Antibody substitutions against RNA polymerase subunit epsilon

The target is DNA-directed RNA polymerase subunit epsilon from Aerococcaceae.

Target sequence: MIFKVFYQETTNEAPRREYTKTMYVEANAVSEVREYLSETTPYMIEHITEISGDFLEYEKENNPDFEVVKP

Starting antibody Fv, numbered sequentially along each chain: VH: EVQLVESGGGLVQPGGSLRLSCAASGYTSSSKLFNWVRQAPGKGLEWVGDIYLVLGYTNYNQNFKDRFTISRDKSKNTAYLQMNSLRAEDTAVYYCARPQRLGDRVYGLGYWGQGTLVTVSS VL: DIQMTQSPSSLSASVGDRVTITCRASESIGPAWLRFLNWFQQKPGKAPKLLIYSASTLQSGVPSRFSGSGSGTDFTLTISSLQPEDFATYYCHQRNMFSQAFGQGTKVEIK

The predicted pose of the binder on its target:
Amino acid sequence: MIFKVFYQETTNEAPRREYTKTMYVEANAVSEVREYLSETTPYMIEHITEISGDFLEYEKENNPDFEVVKP
Amino acid sequence: EVQLVESGGGLVQPGGSLRLSCAASGYTSSSKLFNWVRQAPGKGLEWVGDIYLVLGYTNYNQNFKDRFTISRDKSKNTAYLQMNSLRAEDTAVYYCARPQRLGDRVYGLGYWGQGTLVTVSS
Amino acid sequence: DIQMTQSPSSLSASVGDRVTITCRASESIGPAWLRFLNWFQQKPGKAPKLLIYSASTLQSGVPSRFSGSGSGTDFTLTISSLQPEDFATYYCHQRNMFSQAFGQGTKVEIK
């Protein structure tokens, strides 16, 4: 399954929406994505959602930085 | 405190294979990200790769990706380094290391084992 | 993949000297990723010992004569007054999401 992750690169300050970044992770569940990123990155995770079908194809076509992290 | 113990090192001929183990104890307050780091005699430290114990997710130094495989046994709190097609340049002390955890955050590489020596010689 | 270039490769110094070791990253280190910028000390026959994490935070039990600083691509380890036990090899280290790198090391020798 492919998940779209909304996150910030923070240094302990409150999150600001204009600094939200996205990435795509292949995993078996939301909980796996959240756990792995918390162990391996300094990211503050805002939201994680599964994407598939037409939404996934839209993201591929319209995000020039589209790349799936495969842990 | 967390203790890391490497084992499985020894003498092996070029082209051979060897599996190293790193067993962790007392890990409740540390990161579960195992790191393999090697050091050839008289040389610097070289990161080999890592594995997250809980999920089995791995990353590799590109130089080793085709010959080395990192795996784990979650129930034994143990990581493994399978080394294949060994060459003389793979002769090194192989260390296991894990980050420390302070609160909810992961830092550094505060925990190291004693290392295990692998000698590749014809 | 990030690369760390350390300078000098070796130096000779006397007890009481101020020693400065530099490390340069092949790409700029974002502020949040400074958490994973580390310095290690290693003595012969022993595992590396963490000295500094998060670029400038001293590990527990490390003397205050050690300090770390830097941002972006340039990072420095300083020993303000070298002691006999400080003759060792020092490594910088950084990780990003997919890979990690050590500097080549700096050997500090007694003059």

Every structure and every effect on binding described here comes from computation, not experiment.

The first candidate carries light-chain A32->V in CDR-L1, and computed binding goes up. Alanine touches only the target's P42, while valine keeps that contact and also reaches E9, T10 and T11 in another target loop. The branched side chain probably helps by spanning the two loops. This candidate becomes the reference, the design on which the next substitution is made and judged.

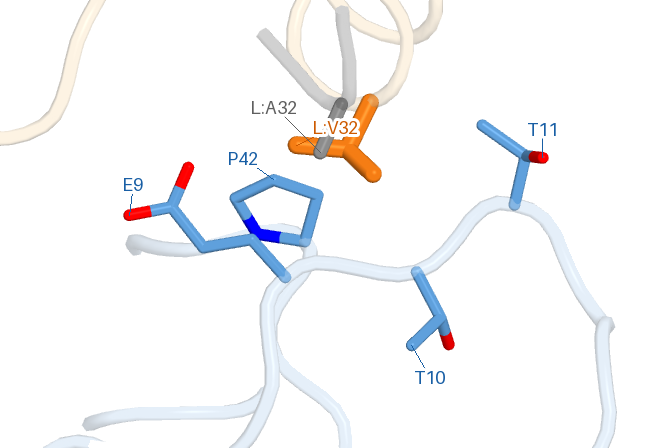
Light-chain A32->V beside target E9, T10, T11 and P42, with the old side chain in gray, the new one in orange and target residues in blue. Each close-up shows one of several predicted models, with close polar atoms joined by dashes; the text goes by what most predictions agree on, which may be fewer bonds.

At the adjacent framework position, light-chain W33->I is predicted to diminish binding greatly. Tryptophan lies against the target's T41, P42 and Y43. With isoleucine the complex cannot be modelled reliably, so its contacts are unknown. A plausible inference is that this loop needs the broad indole ring, and tryptophan stays.

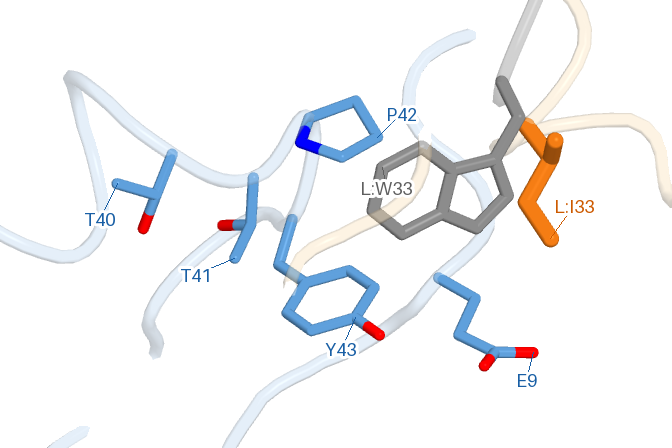
Light-chain W33->I, shown with target E9, T40, T41, P42 and Y43.

With heavy-chain Y52->F in CDR-H2, predicted affinity increases. Removing the hydroxyl costs a hydrogen bond to the target's E35, but the ring still rests on E35, Y36 and E39 of the target helix. Heavy-chain V54 gains contact with target E32, while heavy-chain Y57 loses target V69 and light-chain M97 loses target M23. The ring's packing seems to matter more than the hydrogen bond. The reference now includes F52.

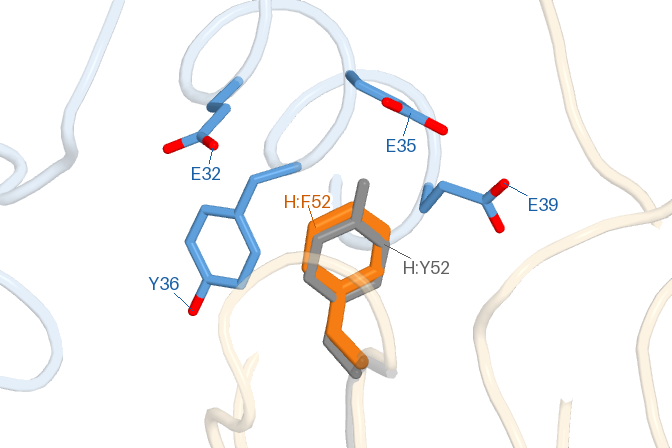
Heavy-chain Y52->F near target E32, E35, Y36 and E39.

Heavy-chain V54->Y, in the same loop, makes the modelled interface deteriorate sharply. Valine contacts the target's E32, whereas tyrosine lies against E35 instead. Light-chain M97 regains target M23, but heavy-chain R105 loses its hydrogen bond to the backbone of target P42. The large ring may fit poorly against the helix, and valine is retained.

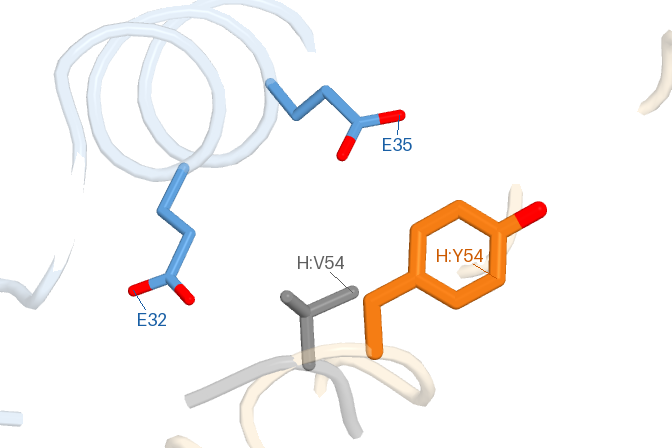
Heavy-chain V54->Y with target E32 and E35.

The candidate with heavy-chain L33->R in CDR-H1 is expected to be a much weaker binder. Leucine only grazes the target's E39, while arginine contacts T40 and forms a hydrogen bond with it. Heavy-chain K32 also gains a salt bridge to target E35, and light-chain M97 reaches target M23 and T40. These gains do not explain the decline, though confining a long, charged side chain may be costly. Leucine remains.

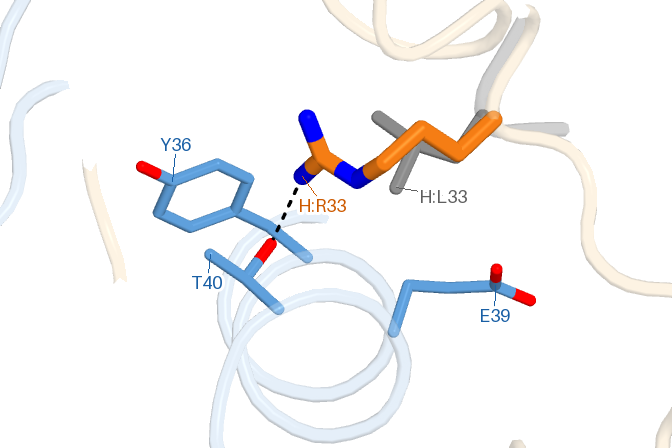
Heavy-chain L33->R alongside target Y36, E39 and T40.

Computed binding goes down with heavy-chain D104->N in CDR-H3. Both side chains merely brush the target's S38, but neighboring heavy-chain R105 loses its hydrogen bond to the P42 backbone of the target. Aspartate's charge may help position the antibody loop, although the direct contacts offer no explanation. The reference is unchanged.

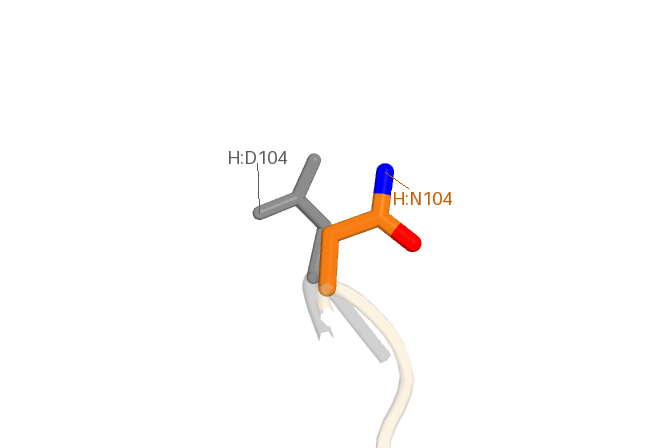
Heavy-chain D104->N, with no target residue close enough to be drawn.

For light-chain F98->Y in CDR-L3, predicted affinity decreases. Phenylalanine sits against V69 and K70 in the target's C-terminal tail, while tyrosine keeps only faint contact with V69. Light-chain R95 also loses a hydrogen bond to the backbone of target E39, although heavy-chain K32 gains a salt bridge to target E35 and heavy-chain Y57 reaches target V69. The added hydroxyl appears to disturb a largely nonpolar fit, so phenylalanine stays.

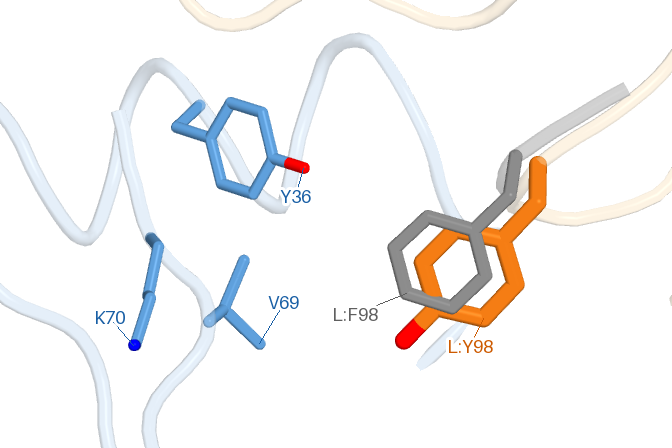
Light-chain F98->Y near target Y36, V69 and K70.

Under heavy-chain F52->K, the modelled interface deteriorates greatly. Lysine keeps the target's Y36 and adds T40, but gives up the ring's contacts with E35 and E39 and forms no salt bridge with either. Nearby contacts rearrange: heavy-chain Y57 gains a hydrogen bond to target E32, while heavy-chain K32 loses its backbone hydrogen bond to target E39. Despite its acidic residues, this part of the helix seems to prefer a flat ring to a flexible cation. F52 is kept.

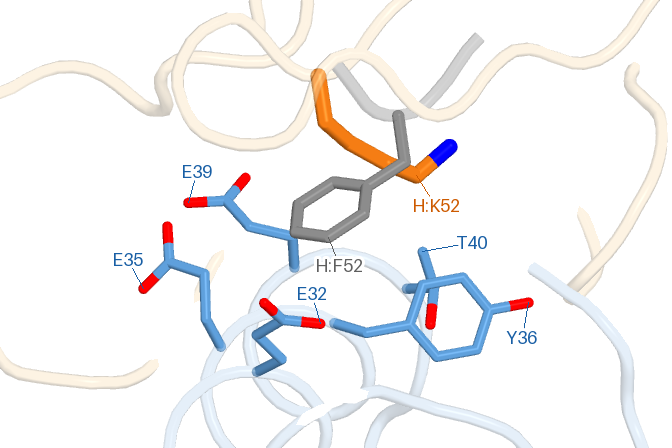
Heavy-chain F52->K with target E32, E35, Y36, E39 and T40.

Light-chain M97->F in CDR-L3 is predicted to diminish binding. Methionine contacts the target's Y36 and T41, and phenylalanine adds T40 and V69. However, neighboring light-chain F98 loses its own contact with V69. The rigid ring may compete with its neighbor for that surface, and the substitution is dropped.

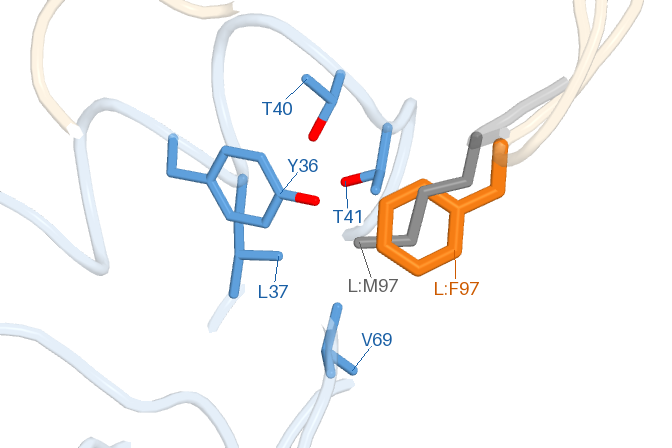
Light-chain M97->F among target Y36, L37, T40, T41 and V69.

With the framework substitution light-chain F36->N, computed binding goes down. Phenylalanine covers the target's T41 and P42, whereas the small, polar asparagine makes no consistent contact with the target. As with light-chain W33, this target loop appears to favor an aromatic surface. The reference keeps F36.

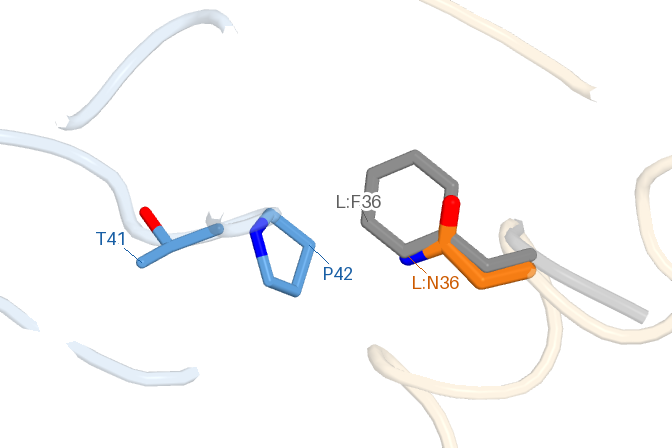
Light-chain F36->N beside target T41 and P42.

Predicted affinity decreases steeply with light-chain M97->S. Serine gives up methionine's packing against the target's Y36 and T41 and only skims T40 and Y43. Light-chain F98 loses target V69, and heavy-chain R105 loses its hydrogen bond to target P42. Serine is probably too short and polar to fill this space, so methionine remains.

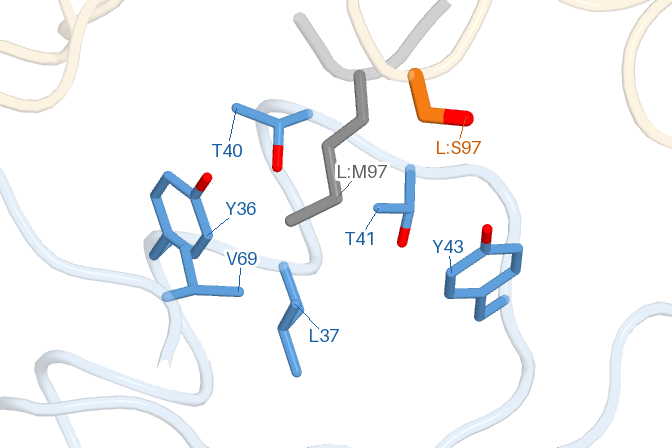
Light-chain M97->S with target Y36, L37, T40, T41, Y43 and V69.

Heavy-chain R101->L in CDR-H3 gives a candidate expected to be a weaker binder. Arginine forms a salt bridge with the target's E39, and leucine can only rest against that residue. Losing the charge pair is the likely cause, and a new contact between heavy-chain Y57 and target V69 does not compensate. Arginine is retained.

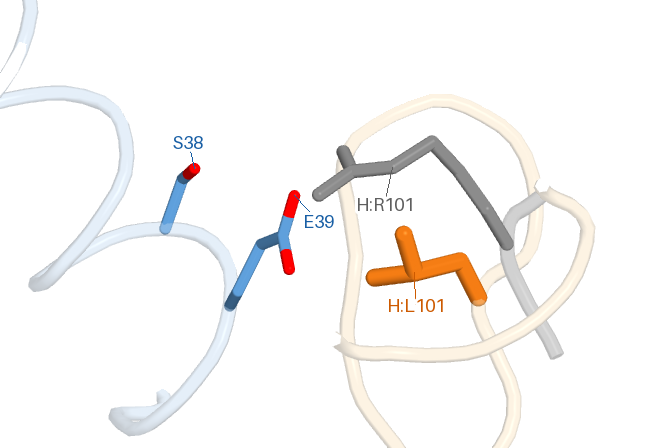
Heavy-chain R101->L near target S38 and E39.

The modelled interface deteriorates with light-chain M97->R. Arginine keeps the target's T41 but trades Y36 for Y43. Some contacts appear elsewhere, including heavy-chain Y57 with target V69, yet light-chain F98 loses V69 and heavy-chain R105 loses its bond to target P42. Length alone seems insufficient when the side chain brings a charge into uncharged surroundings. The reference stands.

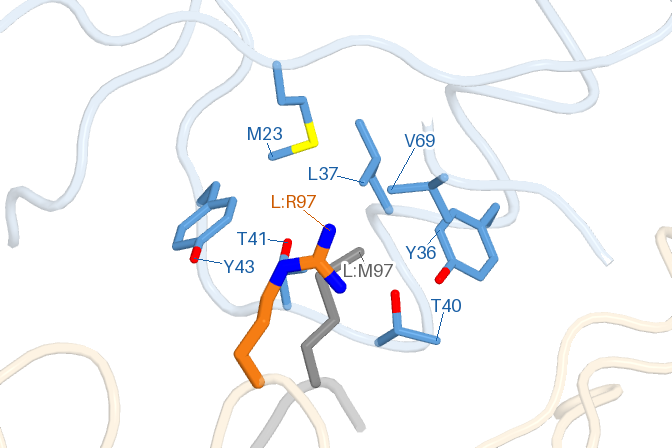
Light-chain M97->R among target M23, Y36, L37, T40, T41, Y43 and V69.

With light-chain M97->L, computed binding goes down. Leucine is hydrophobic and close to methionine in size, but it makes only glancing contact with the target's Y36, T40 and T41. Taken with phenylalanine, serine and arginine, this suggests that the site suits methionine's combination of reach, flexibility and nonpolar character. M97 is kept.

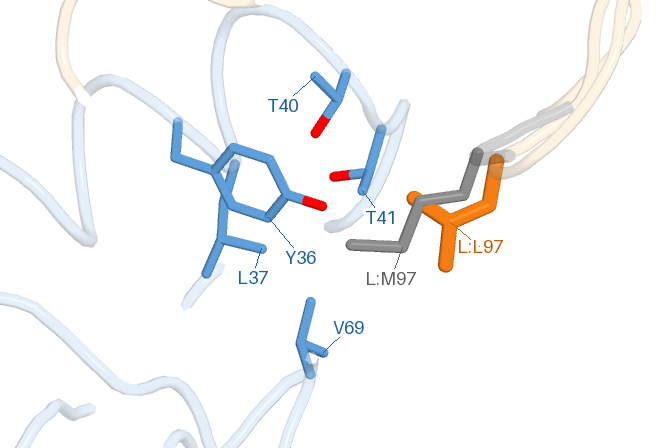
Light-chain M97->L with target Y36, L37, T40, T41 and V69.

Heavy-chain Y57->I in CDR-H2 is predicted to boost binding. Tyrosine contacts the target's Y36 and K70 and hydrogen-bonds to the E26 backbone. Isoleucine forfeits that bond but keeps both contacts and adds V69 and P71, so its branched, nonpolar shape probably fits the target's tail better. Light-chain M97 regains target M23, and heavy-chain R101 adds packing against target E39. Heavy-chain R105 loses its bond to target P42 here too, so that loss alone cannot decide an outcome. This candidate becomes the reference.

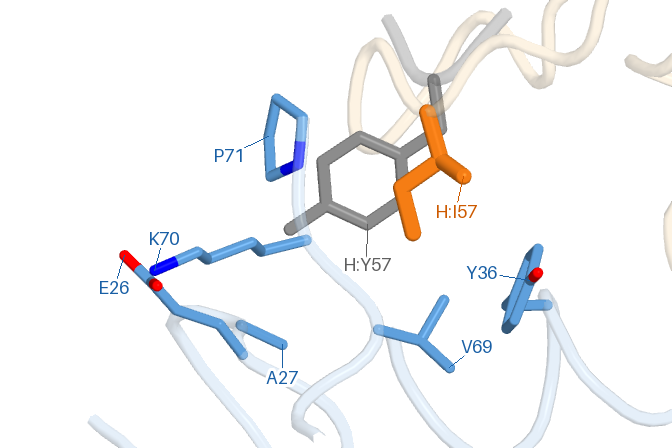
Heavy-chain Y57->I near target E26, A27, Y36, V69, K70 and P71.

The best design overall combines light-chain A32->V with heavy-chain Y52->F and Y57->I. Its interface is modelled with confidence, and its predicted affinity is far higher than that of the starting antibody.

Final sequence: VH: EVQLVESGGGLVQPGGSLRLSCAASGYTSSSKLFNWVRQAPGKGLEWVGDIFLVLGITNYNQNFKDRFTISRDKSKNTAYLQMNSLRAEDTAVYYCARPQRLGDRVYGLGYWGQGTLVTVSS VL: DIQMTQSPSSLSASVGDRVTITCRASESIGPVWLRFLNWFQQKPGKAPKLLIYSASTLQSGVPSRFSGSGSGTDFTLTISSLQPEDFATYYCHQRNMFSQAFGQGTKVEIK

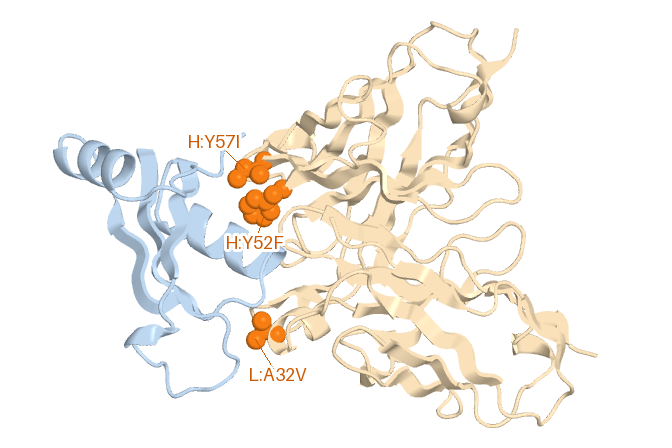
The whole final complex, with the target in pale blue, the antibody in pale orange and side chains that differ from the start as orange spheres.

On the target helix, the predictions favor phenylalanine at heavy-chain 52, compact valine at heavy-chain 54 and arginine at heavy-chain 101 to pair with target E39. That glutamate also takes hydrogen bonds from heavy-chain S31, K32 and L33 and light-chain R95. Around the target's P42, they favor aromatic rings at light-chain 33 and 36, with valine at light-chain 32 reaching the adjacent loop. Across target Y36 and the tail, they favor nonpolar side chains of the proper shape: isoleucine at heavy-chain 57, methionine at light-chain 97 and phenylalanine at light-chain 98.

The predictions disfavor removing the light-chain rings, enlarging heavy-chain 54, neutralizing heavy-chain R101 or D104, and placing a positive charge at heavy-chain 33 or 52 or light-chain 97. Beyond the polar contacts around E39, this target appears to reward close nonpolar fit more than additional hydrogen bonds.